# Tuning a minibinder against primosomal replication protein N

The target was primosomal replication protein N from a Betaproteobacteria bacterium. Its site combined strands, a proline- and glycine-containing loop, and charged residues on a nearby helix.

Target sequence: MGPESNSVSLQAVLLSMQSLRYTPGGVAMIDAVLSHRSTQREGGHPRQVELDMSARFADRAAEQLSRTPLGSVLRVQGFLAPRRRGSKSVLLHVTEFQQDPTPASLSGSV

Starting 80-residue minibinder: SDEERERRRAFFRRAARVLKALLKEAVRTGDVEEAKRRFRAYVREQGGTDEQAEQSMAGYKHYEKDYGDPDFPSVALLYQ

Predicted structure:
Amino acid sequence: MGPESNSVSLQAVLLSMQSLRYTPGGVAMIDAVLSHRSTQREGGHPRQVELDMSARFADRAAEQLSRTPLGSVLRVQGFLAPRRRGSKSVLLHVTEFQQDPTPASLSGSV
Amino acid sequence: SDEERERRRAFFRRAARVLKALLKEAVRTGDVEEAKRRFRAYVREQGGTDEQAEQSMAGYKHYEKDYGDPDFPSVALLYQ
């Protein structure tokens, strides 16, 4: 079994999205920018990470995204691929995502 | 639903085949605006909206930018 793993999970803010389009194969597509900010550990030390990630949502995920407000916090799952054959630029291809609840009120209003 | 999604996919797949044929003719005639007008009319005739025609043309344009279509060497006619 060769290396088949290509999996990315990211929590990010939906900064922007392009208009919905349909490929010649009839597949719905939206390109978007996801903004991620976190502190990670690297070699035992904290590292600030600021990342604006180009993402492509297809088919069911594109239709779902078209109904998602900008500024929403998303947890996305997907894989990386070159923007086009031979490109050094990569896109995150989102296969599924969930919108985090935006706390208008924490459930602690007991 | 899945059925609605499959129906939309089939609709846009057929639309893309028509668009390709119209753009091939536009390469010969030099009249891309006529090709776009006829495409929009086709989409309306099939029960689609003007927005769907634009979505189809944008998807075709984006596909060439990202992947190149060796069978249709010039989608530049859709760039304005």
């Amino acid at each position: 079994m060769g290396p088949e793993s290509n999996s990315v999970s990211l929590q990010a803010v939906l900064l922007s999205m392009q208009s919905l389009r349909y490929t010649p194969g009839g597949v719905a597509m939206i390109d978007a920018v996801l903004s991620h900010r976190s502190t990670q550990r690297e070699g035992g030390h904290p590292r600030q990470v600021e990342l604006d990630m180009s993402a492509r949502f297809a088919d069911r995920a594109a239709e779902q995204l078209s109904r998602t407000p900008l500024g929403s916090v998303l947890r996305v799952q997907g894989f990386l691929a070159p923007r086009r054959r031979g490109s050094k630029s990569v896109l995150l291809h989102v296969t599924e995502f969930q919108q985090d609840p935006t706390p208008a009120s924490l459930s602690g209003s007991v | 639903s899945d059925e609605e999604r499959e129906r939309r996919r089939a609709f846009f797949r057929r639309a893309a085949r028509v668009l390709k044929a119209l753009l091939k003719e536009a390469v010969r005639t030099g009249d891309v605006e006529e090709a776009k007008r006829r495409f929009r009319a086709y989409v309306r005739e099939q029960g689609g909206t003007d927005e769907q025609a634009e979505q189809s043309m944008a998807g075709y344009k984006h596909y060439e930018k990202d992947y190149g279509d060796p069978d249709f060497p010039s989608v530049a006619l859709l760039y304005q």

Binder helices 1 and 3 packed around target Tyr22 and Pro24, with salt bridges to target Glu63 and Arg56. All structures and binding outcomes here were computed predictions, not measurements. Each candidate was made from the best design so far, called the parent sequence, and compared with it. Residues belong to the binder unless marked as the target's.

## Candidate 1

With Glu6 to Ala, Phe11 to Leu, Val32 to Thr and Tyr63 to Glu, predicted binding deteriorated sharply. Only Tyr63 had made steady contact, against target Pro24. The candidate could not be placed reliably on the target, and no single mutation could be blamed.

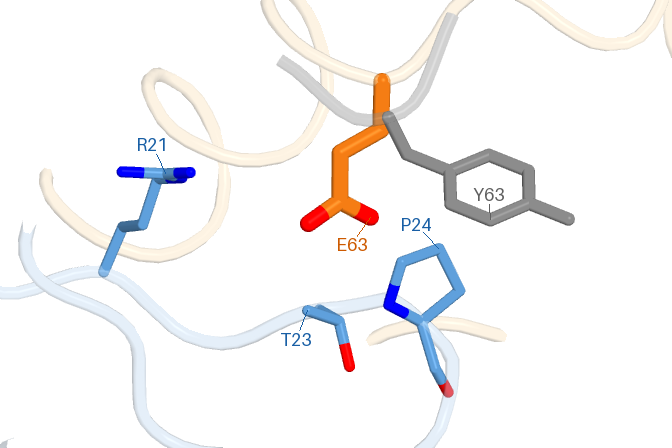
Tyr63 to Glu overlaid on the parent pose, with the old side chain gray, the new one orange, and target Arg21, Thr23 and Pro24 blue. These views use one predicted model apiece and draw its polar contacts as dashes; some don't hold up in repeat predictions, and the text doesn't count them.

## Candidate 2

The short version for Phe12 to Leu and Asp66 to Glu: worse predicted binding. Leu12 still met target Tyr22 but lost target Gly26, while Glu66 kept the salt bridge to target Arg56. Losing the broad aromatic ring seemed the likelier cause.

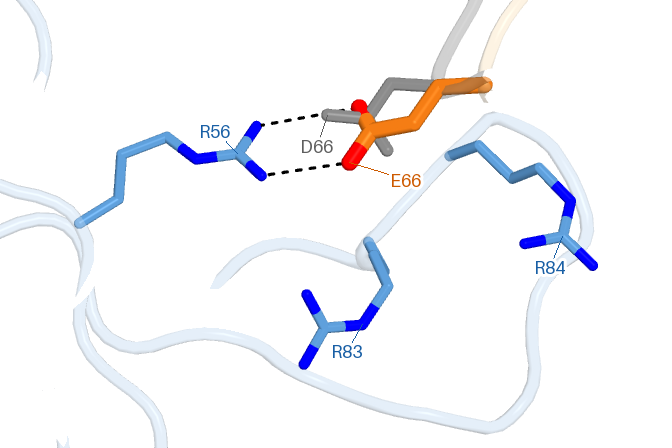
Asp66 to Glu beside target Arg56, Arg83 and Arg84.

## Candidate 3

Ala16 to Asn was expected to weaken binding. Both side chains rested against target Pro24, but a polar amide probably suited that nonpolar ring less well than a small methyl group.

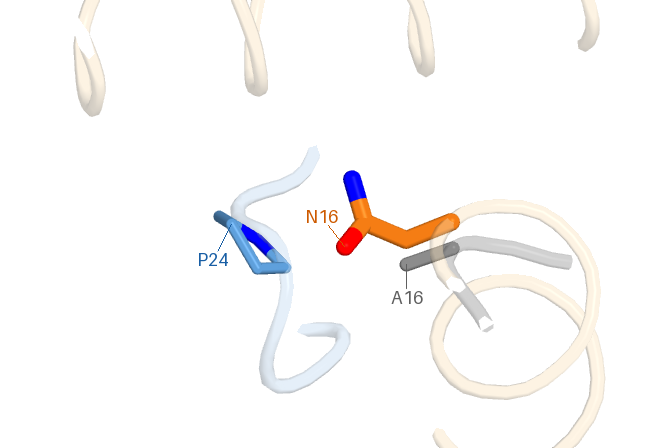
Ala16 to Asn beside target Pro24.

## Candidate 4

For Phe12 to Asn, Tyr63 to Ala, Lys65 to Gly and Tyr67 to Ile, modelled binding fell steeply. No trustworthy pose emerged. The mutations removed rings that had covered target Tyr22, Gly26 and Pro24, and glycine may also have loosened helix 3.

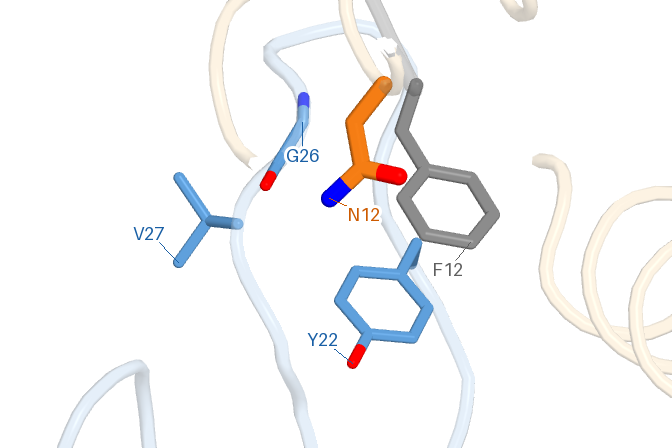
Phe12 to Asn overlaid on the parent pose, near target Tyr22, Gly26 and Val27.

## Candidate 5

The prediction for Phe12 to Tyr, Ser56 to Thr, His62 to Ala and Glu64 to Tyr: likely no change. Tyr12 kept a ring on target Tyr22, Ala62 still met target Arg21, and Tyr64 reached target Pro24, without net benefit.

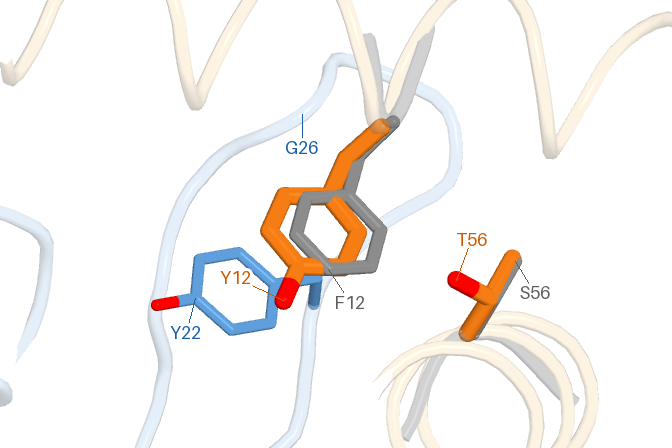
Phe12 to Tyr and Ser56 to Thr near target Tyr22 and Gly26.

## Candidate 6

Glu54 to Arg with His62 to Gln was expected to improve binding, and both were carried forward. Arg54 newly brushed target Ser19 and Leu20, while Gln62 stayed against target Arg21. Elsewhere, Arg5 gained a salt bridge to target Asp59 and Tyr60 eased off target Pro24. Neither mutation could be credited alone.

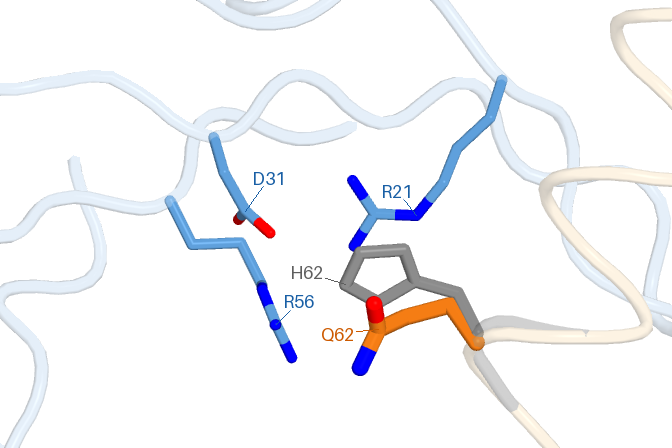
His62 to Gln near target Arg21, Asp31 and Arg56.

## Candidate 7

With Arg5 to Met, Arg8 to Glu, Gly59 to Ser and Tyr60 to Arg, predicted binding dropped far below the parent sequence's. The pose became uncertain. Both original arginines had paired with target Glu63, so Glu8 plausibly turned attraction into repulsion. Ser59 may also have crowded the target strand.

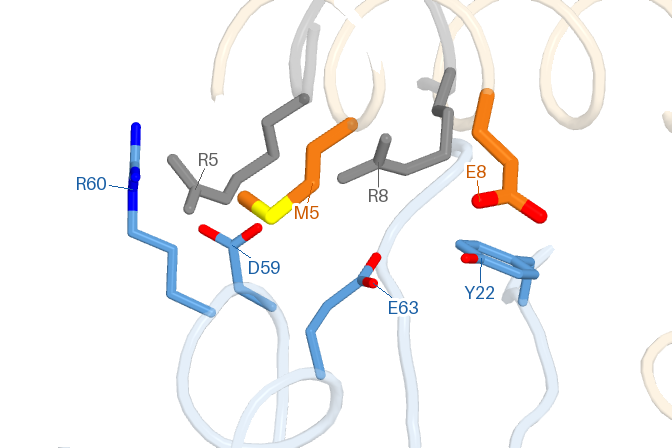
Arg5 to Met and Arg8 to Glu near target Tyr22, Asp59, Arg60 and Glu63.

## Candidate 8

The short version for Arg9 to Met, Arg54 to Tyr, Gln55 to Asn and Tyr60 to Met: much worse predicted binding. Arg9 had paired with target Asp59, and Gln55 had packed against target Tyr22 while sharing a backbone hydrogen bond with it. Without a dependable pose, the cause stayed open.

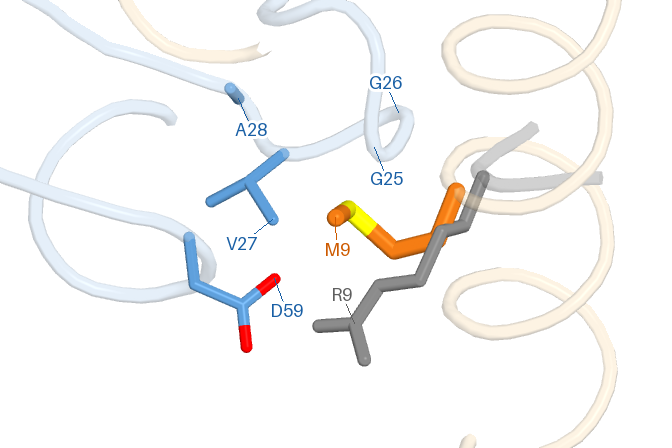
Arg9 to Met overlaid on the parent pose, near target Gly26 and Asp59.

## Candidate 9

Arg13 to Lys with Asp66 to Glu was expected to leave binding about as it was. Both conserved charge and kept their respective partners, target Gly25 and Arg56. This apparent tolerance of Glu66 pointed further toward Leu12 as the problem in candidate 2.

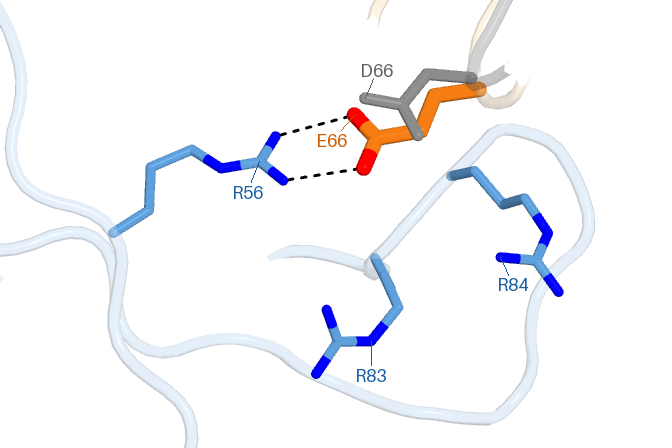
Asp66 to Glu near target Arg56, Arg83 and Arg84.

## Candidate 10

After Arg5 to Ala, Arg9 to Leu, Ala16 to Met and Tyr60 to Val, computed binding deteriorated greatly. No convincing complex emerged. The replacements could not supply the arginines' salt bridges to target Asp59 and Glu63, and Met16 may have been too bulky beside target Pro24.

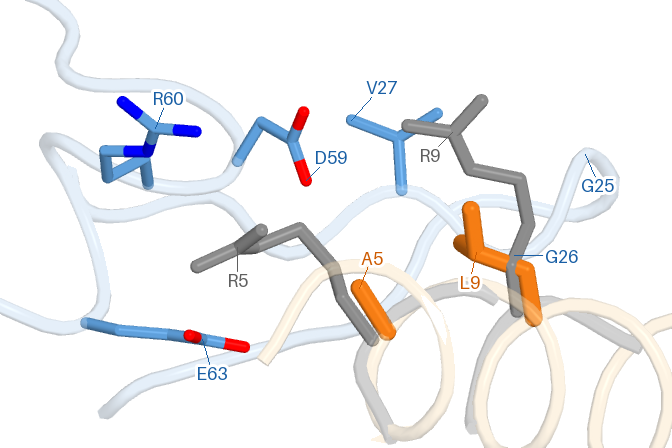
Arg9 to Leu and Arg5 to Ala overlaid on the parent pose, near target Gly26, Asp59, Arg60 and Glu63.

## Candidate 11

The prediction for Arg5 to Ile: likely no change. Isoleucine gave up salt bridges to target Asp59 and Glu63 but still lay against target Arg60, and Tyr60 returned to target Pro24. Relief of the repulsion from target Arg60 perhaps offset the lost pairing.

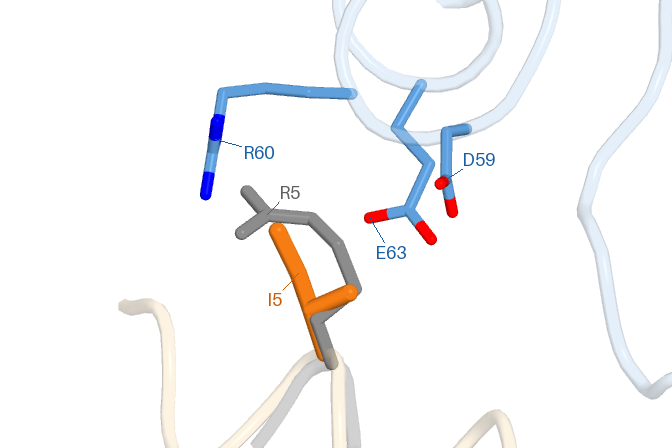
Arg5 to Ile beside target Asp59, Arg60 and Glu63.

## Candidate 12

Asp2 to Glu, Arg5 to Lys, Arg9 to His and Phe12 to Met were expected to weaken binding severely. Glu2 lost the salt bridge to target Arg60, and Lys5 left its acidic partners to sit near the like-charged target Arg67. His9 offered target Asp59 only a hydrogen bond, while Met12 still touched target Tyr22. Together, these modest-looking swaps apparently unravelled helix 1's charge pairing.

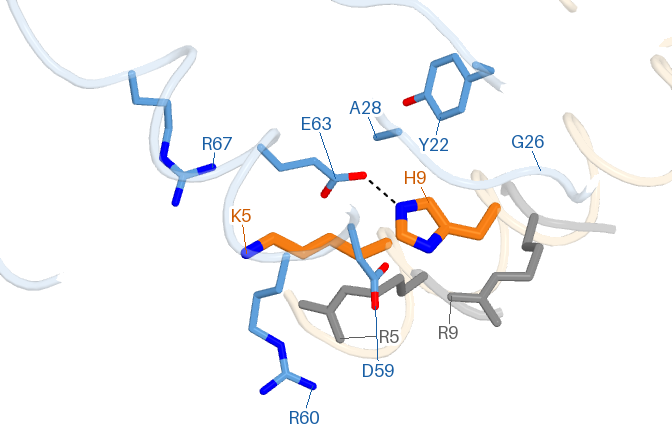
Arg9 to His and Arg5 to Lys near target Asp59, Arg60, Glu63 and Arg67.

## Candidate 13

With Tyr63 to Glu alone, predicted binding improved, and the mutation joined the parent sequence. Tyrosine had packed against target Pro24, whereas glutamate also reached target Thr23, perhaps through its flexibility. Arg13 gained a hydrogen bond to the target Gly25 backbone, and Arg5 lost its bridge to target Asp59. Candidate 1 had therefore hidden a useful mutation.

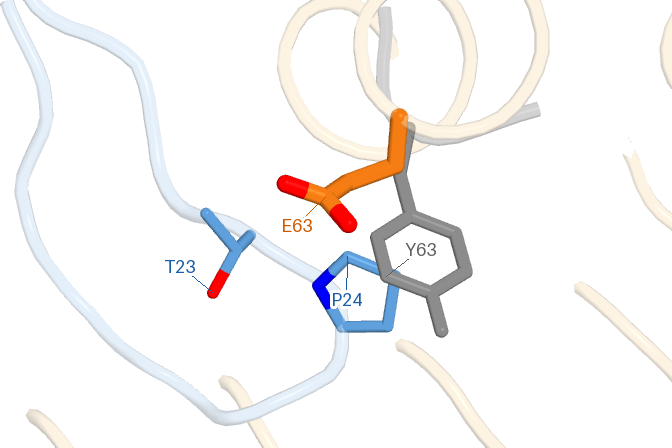
Tyr63 to Glu beside target Thr23 and Pro24.

## Candidate 14

The short version for Arg54 to Glu: little predicted change. Hydrogen bonds from Arg54 to the target Leu20 backbone and from Arg13 to target Gly25 disappeared, so neither seemed essential. This hinted that Gln62 had mattered more in candidate 6.

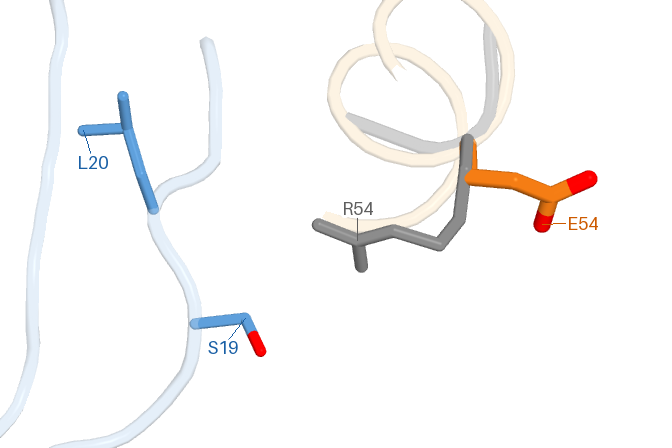
Arg54 to Glu near target Ser19 and Leu20.

## Candidate 15

Phe11 to Leu was expected to weaken binding. Neither residue steadily touched the target, so contacts did not explain this. Phe11 may have supported the binder's fold, and its loss may have contributed in candidate 1.

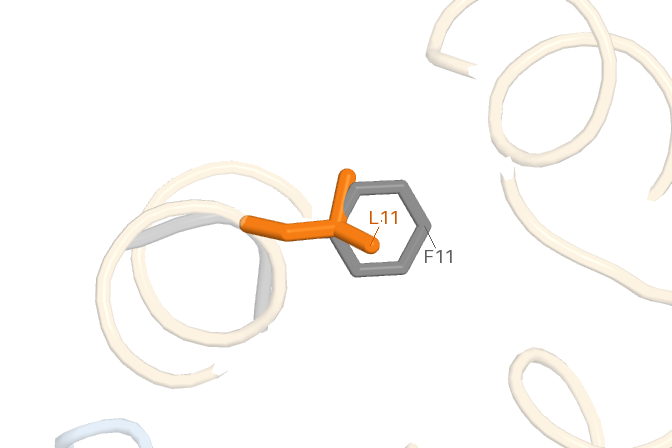
Phe11 to Leu, with no target residue close enough to draw.

## Candidate 16

With Arg5 to Met and Arg54 to Thr, modelled binding stayed essentially unchanged. Met5 lay against target Asp59 and Arg60, shedding both attraction to target Glu63 and repulsion from target Arg60. Thr54 lost the bond to target Leu20, which again looked dispensable.

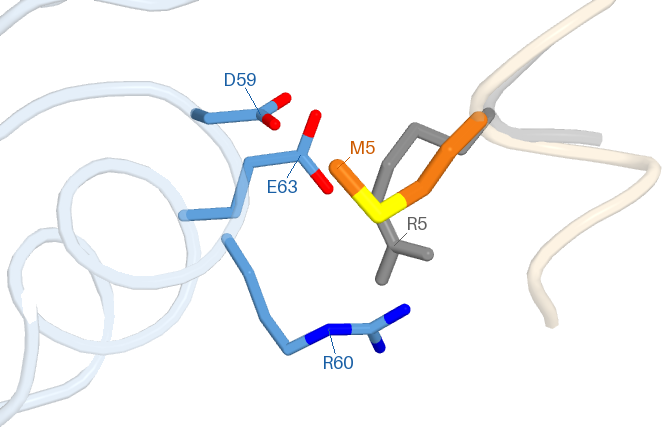
Arg5 to Met beside target Asp59, Arg60 and Glu63.

## Candidate 17

The prediction for Glu63 to Tyr, Asp66 to Glu, Asp71 to Phe and Ala76 to Asp: likely worse binding. Tyr63 lost target Thr23 and Arg54 lost its bond to target Leu20, although Glu66 kept target Arg56 and added target Arg84. Positions 71 and 76 made no steady contact. Undoing candidate 13 was the simplest explanation.

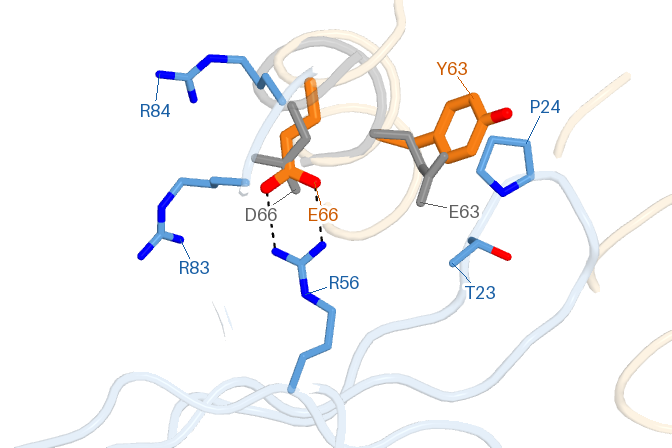
Asp66 to Glu and Glu63 to Tyr near target Thr23, Pro24, Arg56 and Arg84.

## Candidate 18

Glu6 to Ala, Arg13 to Met, Val18 to His and Val32 to Thr were expected to improve binding, and all were kept. Met13 packed against target Gly25 in place of arginine's hydrogen bond, plausibly suiting the exposed glycine. The other positions had no steady target contact, but indirect contributions could not be excluded.

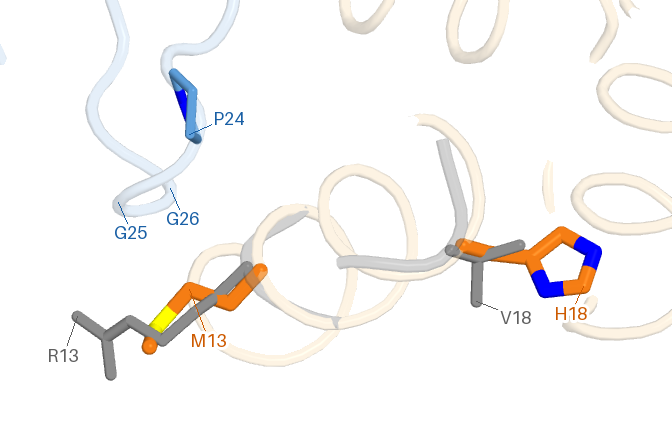
Arg13 to Met and Val18 to His, with target Pro24, Gly25 and Gly26.

## The final design and what the target favored

Candidate 18 was the overall best, with far better predicted binding than the start. It combined its own mutations with Glu54 to Arg, His62 to Gln and Tyr63 to Glu.

Final sequence: SDEERARRRAFFMRAARHLKALLKEAVRTGDTEEAKRRFRAYVREQGGTDEQARQSMAGYKQEEKDYGDPDFPSVALLYQ

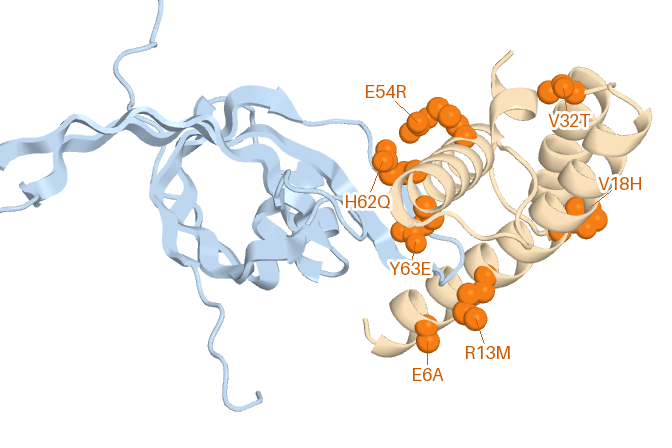
The final complex, with the target pale blue, the binder pale orange and side chains that differ from the start as orange spheres.

The predictions favored close packing along target Arg21 to Gly26. On helix 1, that meant an aromatic ring at position 12 against target Tyr22 and a small alanine at 16 against target Pro24, with Met13 a plausible partner for target Gly25. On helix 3, Gln55 paired backbones with target Tyr22, Gln62 met target Arg21, and glutamate outperformed tyrosine at 63 beside target Thr23 and Pro24.

Around that patch, the favored models kept complementary charges: Asp2 with target Arg60, Arg8 with target Glu63, Arg9 with target Asp59, and an acid at 66 with target Arg56, though none was tested alone. Positions 5 and 54 were more forgiving. The predictions argued against asparagine at 16, leucine at the noncontacting position 11 and, less certainly, removing the ring at 12 or the arginines at 8 and 9.